# Substitutions in a nanobody designed against a YceI-like protein

The target is a lipid/polyisoprenoid-binding YceI-like domain-containing protein from Actinomycetes.

Target sequence: MNTTGSNATAIPRLGHYTIDTSRSSIAFTSRHFFNLLPVHGTFGIRAGTVEVAEPLSESSVRVEVDAGSISSGNEQRDAAVRSAKFLDTDRRPLFTFVSERVDTTTVSGTLTACGVERPVSLSIVRSEVAEETFTVRATARIDRTDFGITAARAMAGRVLDLTLEATCVRR

Starting nanobody, numbered sequentially along the chain: QVQLVESGGGLVQPRGSLRLSCAASGFTVRSAWMSWYRQAPGKEREMVSTIEPYIDNANYSDSVKGRFTISRDNAKNTVYLHMNSLKPEDTAVYYCNAYFKNRNPWGQGTQVTVSS

Predicted complex (target, then binder):
């Protein structure tokens, strides 16, 4: 009855949800093979929807990430990342994720970034369900070179560990 | 069967206007993410505009912002791209795309050519 569960097995009420972008974010940590200081930062979610269905495998997720919202605590780095040499956010303002398979622990789908589509799997590590909302934490690992982002200063890590926090509101 | 059929492309002079249509069948545009993409010869396909289900929250690439408008007519189950102030660099094949229920169908495309 009182299932305010906080594990990956909690399933929200069926329906259409929108992502509350003011309470949702994507955090990343850059992993560097040879050194040193990891880079931490965030991207903002521009918009997103979740359809929760029965069976769960018929559920779907689409997320638009604001590529220009990069914030790593260093404005010179953030400007470089937004530039045409890296993300080219003036021309390519969004990363887009669409799900293709959903189960209690995993959301698998396609991430489009920098004009390149690659499969990505999100691991659900926590889910908290309330009456008209749910909050999910999910993780993923991204190799930025899979998207053609190969221009690197010596200190930029190739692999990114992502943590998504999403609060979704039933509509 | 899910189908998307684009129309309204053609040859237009610079600073001219066009309206592209995407007629959908087999699903309801109201409840789907609807998008326009374009691809010029030898270039990568790029997003032009998206609009989320149920509400008119639209997004645009910087290159078309202020000139193009995406809209949805739920009664006709059709999505439009209203294109104004057209430039030669807008020349491309324009594709309609939808996302709903983990399906991601594409239309066949309609050619827009802006004379130089």

All structures and binding changes described here are computed predictions, not laboratory measurements.

Candidate 1. For the N59E and K101I variant, we'd expect binding to be far weaker than that of the parent sequence, here the starting nanobody. N59 in CDR2 rests against target R46 and L94, while K101 in CDR3 only grazes target S60. The variant has no reliable placement, so its contacts are unknown. The new glutamate could be repelled by nearby target E64, but the two substitutions cannot be judged separately.

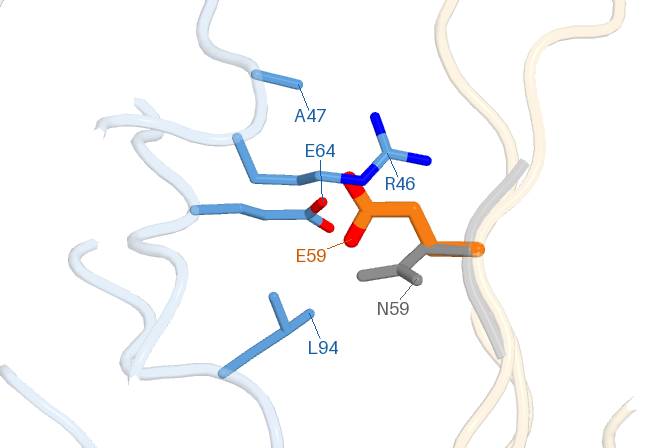
N59E overlaid on the parent pose near target R46, E64 and L94, with the old side chain gray, the new one orange and target residues blue. Each close-up shows one of several predicted models, with close polar atoms joined by dashes; the text goes by what most predictions agree on, which may be fewer bonds.

Candidate 2. S35E and N102W are evaluated together, giving what is predicted to be a much looser binder than the parent. S35 in CDR1 lightly touches target R62. N102 in CDR3 hydrogen-bonds to target S99 and the S59 backbone, and lies against S60 and E100. Tryptophan may be too bulky for this polar site, although the buried charge that glutamate might introduce is also a possible cause. The complex is too uncertain to decide.

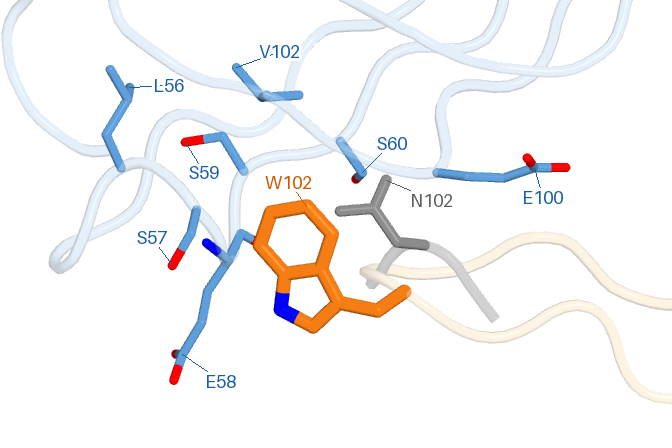
N102W overlaid on the parent pose near target S59, S60 and E100.

Candidate 3. Binding is evaluated for E52Y with N59E, a pair that hurts it severely in the prediction. E52 in CDR2 makes only marginal contact with target T18, A47 and T49, so a tyrosine ring might not find room. No dependable pose emerges. The shared N59E is a suspect here and in candidate 1, but neither isolates it.

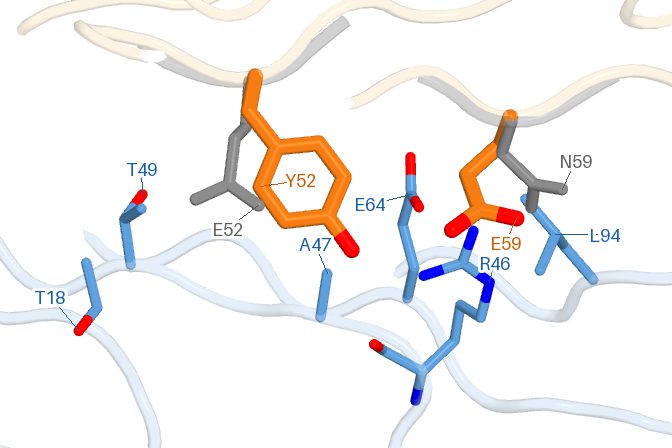
E52Y and N59E overlaid on the parent pose near target T18, R46, T49 and E64.

Candidate 4. W33Q with A58Y may render the binder far less potent than the parent, according to the prediction. W33 in CDR1 covers target G48, T49, R62 and E64 and hydrogen-bonds to T49, whereas A58 in CDR2 has no consistent contact. Glutamine can donate a hydrogen bond but lacks the broad ring surface. That is a plausible reason for the uncertain docking, though A58Y may contribute.

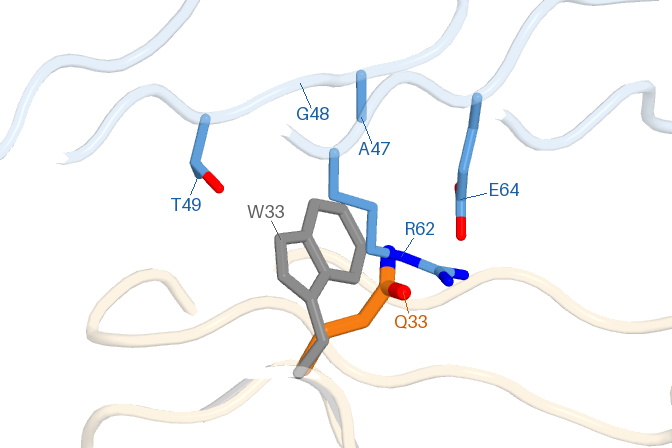
W33Q overlaid on the parent pose near target G48, T49, R62 and E64.

Candidate 5. In the S35I and E52A variant, predicted recognition of the target is much poorer than in the parent. Both original residues sit at the edge of contact, S35 by target R62 and E52 by target T18, A47 and T49. These slight contacts do not explain why the variant loses a well-defined pose.

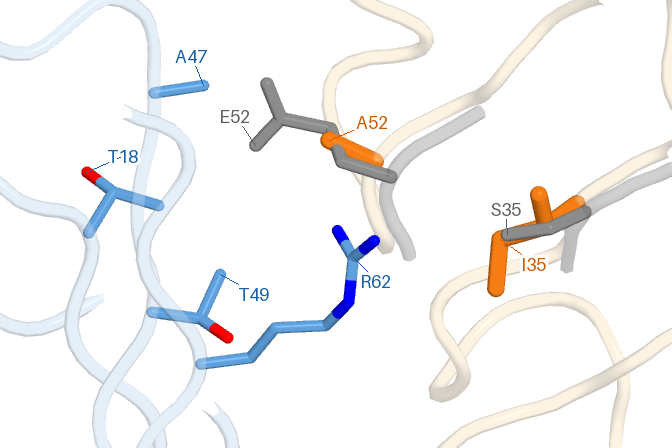
S35I and E52A with target T18, A47, T49 and R62.

Candidate 6. The status of T50I is a predicted affinity sharply diminished versus the parent. T50 in CDR2 hydrogen-bonds to target E64. Isoleucine keeps the branched shape but replaces the hydroxyl with a larger hydrocarbon group, and the binder no longer docks convincingly. Since this is the only substitution, the result suggests that the target carboxylate needs a polar partner of modest size.

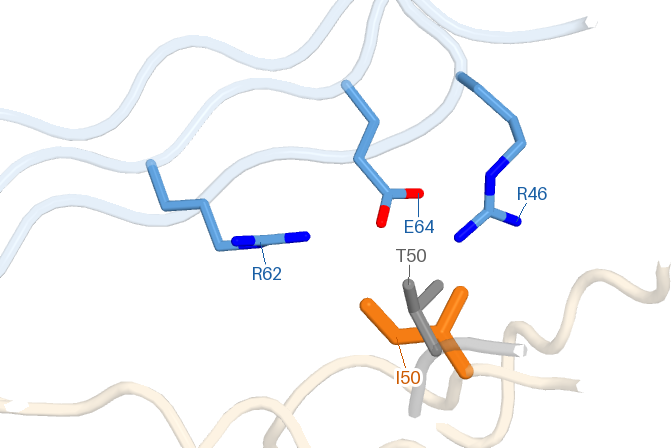
T50I with target R46, R62 and E64.

Candidate 7. For the W33K variant, we'd expect binding to be far weaker than the parent's. Lysine could in principle pair with target E64, but it would also approach the positive R62, and it cannot reproduce the flat surface that tryptophan lays over target G48 and T49. With no credible pose after this single substitution, W33 appears to be an anchor.

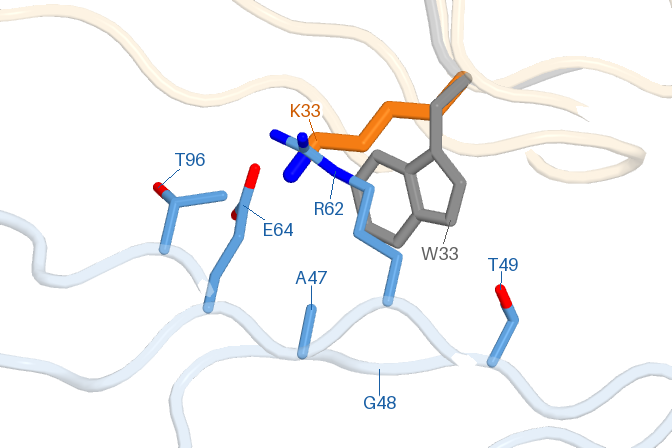
W33K overlaid on the parent pose near target G48, T49, R62 and E64.

Candidate 8. T50S and N102D are evaluated next, and the resulting binder is modelled as much looser than the parent, with no settled orientation. Serine retains a hydroxyl for target E64 but loses threonine's methyl group. Aspartate removes the hydrogen-bond donor of N102 and brings negative charge close to target E100. Either of these conservative-looking substitutions could be responsible.

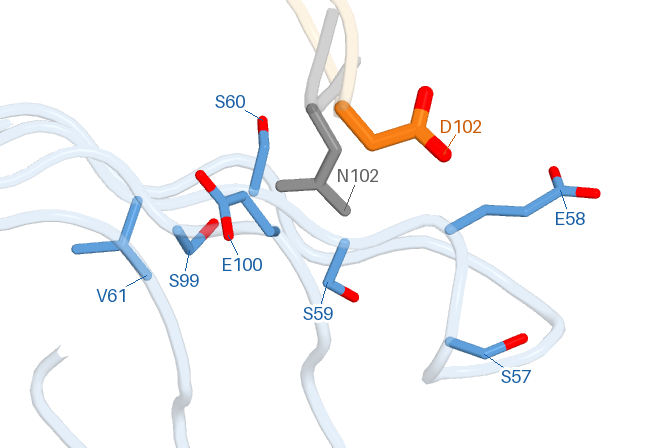
N102D overlaid on the parent pose near target S59, S60, S99 and E100.

Candidate 9. Binding is evaluated for A58S with N104D, which is computed to hurt it greatly. A58 has no steady partner, and N104 in CDR3 only brushes target V98. A charge beside that nonpolar residue could be unfavorable, but the parent's contacts offer no clear explanation for the loss of a reliable pose.

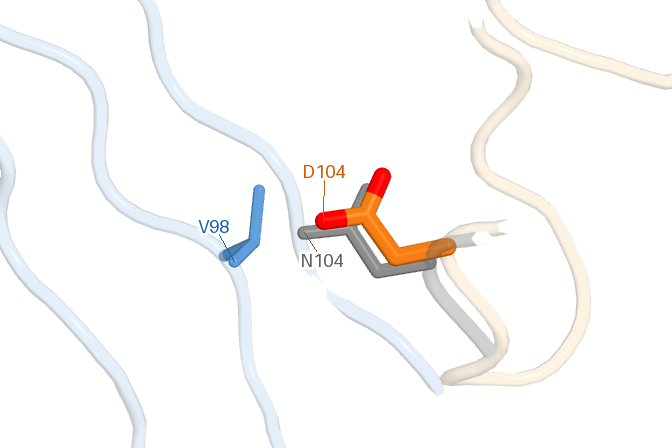
N104D with target V98.

Candidate 10. N59D is predicted to render the binder far less potent than the parent. Aspartate is nearly the same size as the asparagine that meets target R46 and L94, yet its complex cannot be placed with confidence. This points to charge: any attraction to target R46 seems outweighed by the nearby acidic E64 and nonpolar L94. The N59E results fit the same reading.

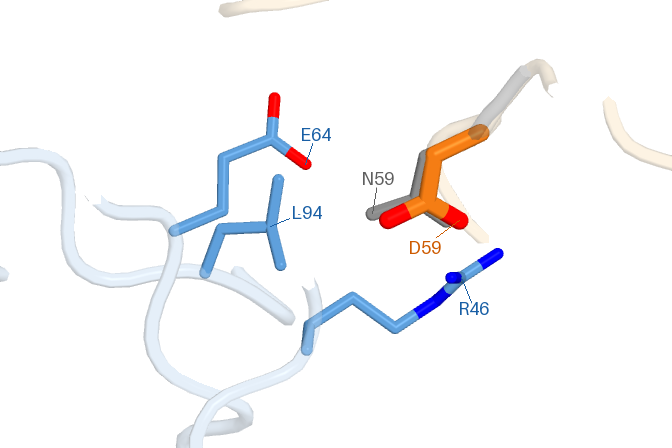
N59D overlaid on the parent pose near target R46, E64 and L94.

Candidate 11. In the Y54T and N102L variant, modelled recognition is far poorer than in the parent, and the binding mode is unresolved. Y54 in CDR2 lies against target H16, which the shorter threonine may not reach. Leucine cannot make the side-chain hydrogen bonds available to N102 at target S59 and S99. The share of each loss is unknown.

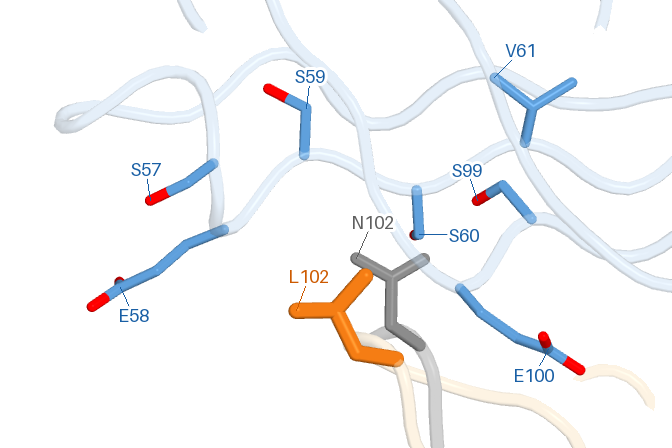
N102L overlaid on the parent pose near target S59, S60, S99 and E100.

Candidate 12. The status of W33Y with N104V is a large predicted drop in affinity, without a trustworthy pose. Tyrosine is aromatic, but it is smaller than tryptophan and would present its donor differently to target T49. Position 104 has only a slight contact with target V98. Together with W33Q and W33K, this suggests a specific need for tryptophan, although N104V is not excluded as a cause.

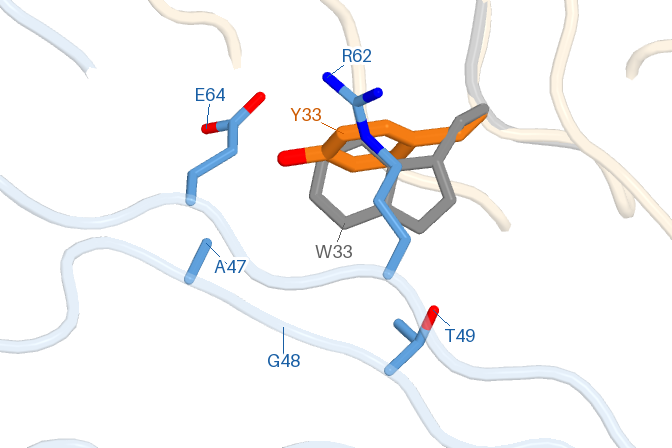
W33Y overlaid on the parent pose near target G48, T49, R62 and E64.

Candidate 13. For the S35M variant, we'd expect binding to be stronger than the parent's. Where serine only grazes target R62, methionine packs against it, and binder N57 in CDR2 gains a hydrogen bond to target R46. A long, flexible, uncharged side chain probably fills space beside the arginine in a way that branched isoleucine or charged glutamate may not, though those were tried only in pairs. This variant becomes the parent sequence.

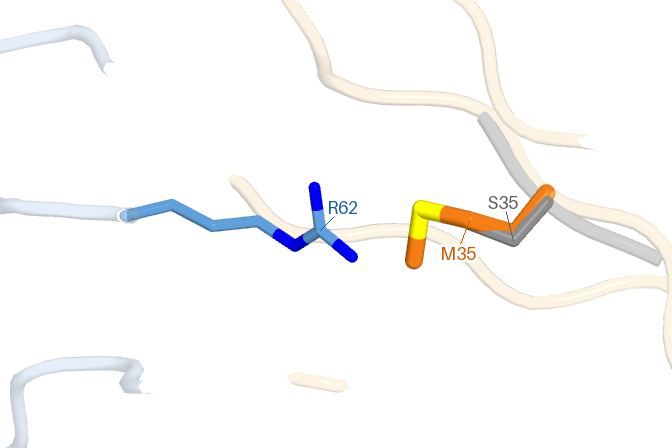
S35M with target R62.

Candidate 14. N59E and K101S are evaluated on the new parent, and the resulting binder is expected to be much looser. K101 has only a glancing contact with target S60 to lose, while position 59 again brings an acid toward target E64. The pose is undetermined, and the result agrees with N59D without isolating N59E.

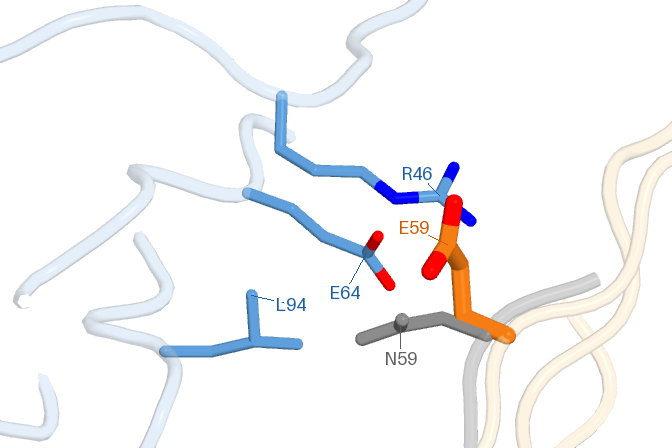
N59E overlaid on the parent pose near target R46, E64 and L94.

Candidate 15. Binding is evaluated for I55L, which hurts it in the prediction. I55 in CDR2 has no persistent target contact. Leucine just reaches target T18, but the hydrogen bond from binder N57 to target R46 disappears. The altered branching may shift the loop, trading a useful interaction for a marginal one, and I55 is retained.

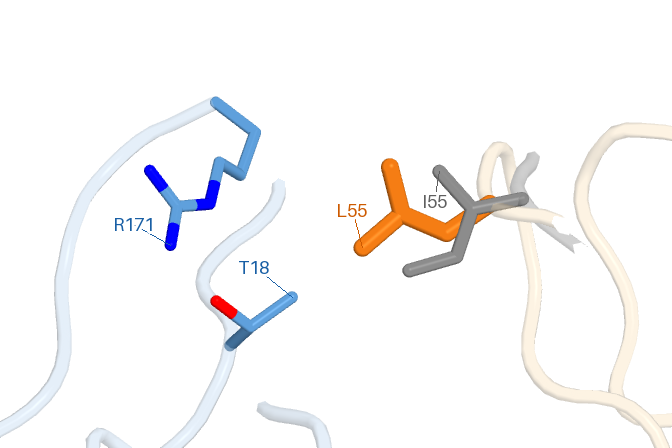
I55L with target T18 and R171.

Candidate 16. N59T with N104V may render the binder more potent than the parent, as modelled. T59 keeps the packing on target L94 and, in place of asparagine's contact with R46, hydrogen-bonds to target E64. A neutral hydroxyl and a methyl group appear to suit these polar and nonpolar neighbors. V104 touches target V98 as lightly as asparagine does, so the contacts point toward T59, but its effect is not isolated. Both substitutions are carried forward.

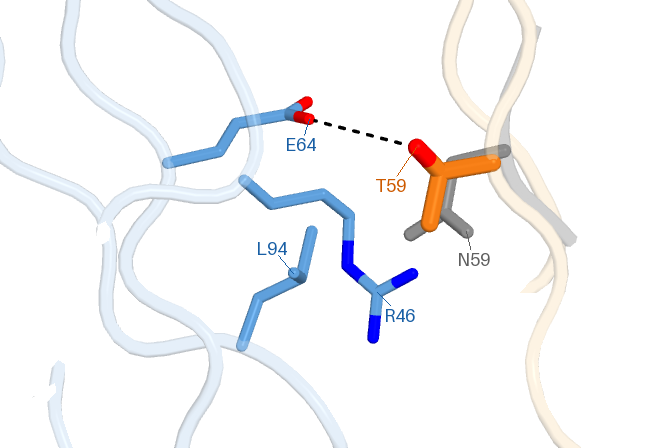
N59T with target R46, E64 and L94.

Candidate 17. In the E52D and T59R variant, predicted recognition is far poorer than in the parent, with no dependable docking. Aspartate shortens a side chain that only skims target T18, A47 and T49. Arginine replaces the hydroxyl bonded to target E64, and although it could pair with that acid, it adds bulk and positive charge beside target R46. Position 59 may disfavor either charge, but E52D could also account for the result.

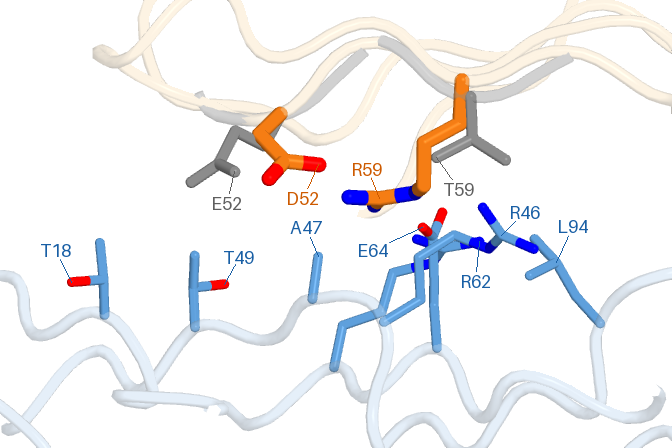
E52D and T59R overlaid on the parent pose near target T18, R46, T49, E64 and L94.

Candidate 18. The status of Y99F with N102S is a predicted affinity improved over the parent. Y99 in CDR3 packs against target S60, V61, R62 and V98 and hydrogen-bonds to V61 and S99; phenylalanine keeps the packing without those bonds. S102 gives up asparagine's packing and its bond to the target S59 backbone, and bonds to both the side chain and backbone of target S99. Removing the tyrosine hydroxyl may leave target S99 free to pair with the small serine, but neither substitution is tested alone. Both are kept.

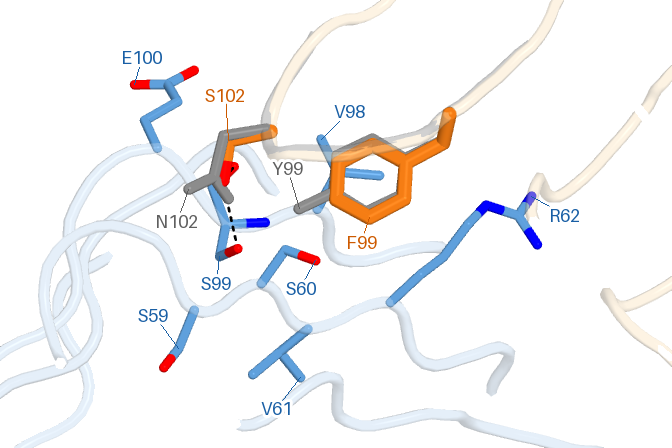
Y99F and N102S with target S59, S60, V61, R62, V98, S99 and E100.

Candidate 18 is the best design overall. It carries S35M, N59T, Y99F, N102S and N104V, has a confidently modelled interface, and is predicted to bind far better than the starting nanobody.

Final sequence: QVQLVESGGGLVQPRGSLRLSCAASGFTVRSAWMMWYRQAPGKEREMVSTIEPYIDNATYSDSVKGRFTISRDNAKNTVYLHMNSLKPEDTAVYYCNAFFKSRVPWGQGTQVTVSS

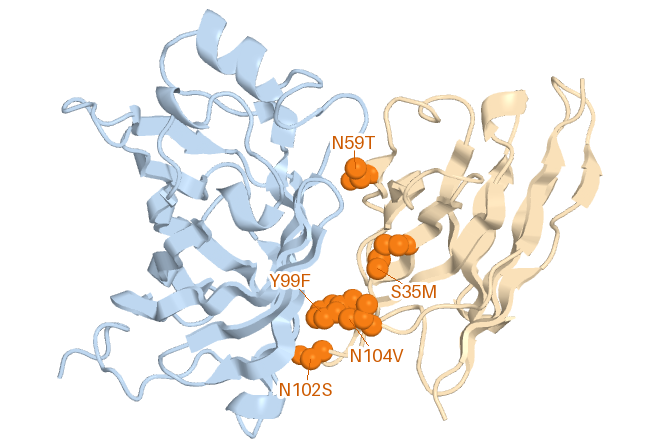
The final complex, with the target pale blue, the binder pale orange and side chains that differ from the start as orange spheres.

The predictions favor a binder that lays large uncharged side chains across the target's strands. Binder W33 covers target A47 to T49, R62 and E64 and bonds to T49. A flexible methionine at 35 adds packing on target R62, and an aromatic ring at 99, which need not carry a hydroxyl, covers target S60 to R62 and V98.

Around these, small neutral hydrogen-bonding residues are favored. Binder T50 serves target E64, and S102 serves target S99. T59 rests on target L94 and, in the final model, bonds to target R46 rather than E64, joining binder N57 and the A58 backbone. At the edges, binder P53 and Y54 meet target H16, while framework M47 meets target P93 and L94 and framework E44 forms a salt bridge with target R92. These framework contacts are untested, as is the possible repulsion between binder D62 and target D90.

The clearest things to avoid are lysine in place of W33, isoleucine in place of T50, an acid at 59, and leucine at 55, where even a residue without direct contact seems to matter. With less certainty, because they come from paired substitutions, the predictions also disfavor other replacements of W33 or E52, arginine at 59, and bulky, nonpolar or acidic side chains at 102.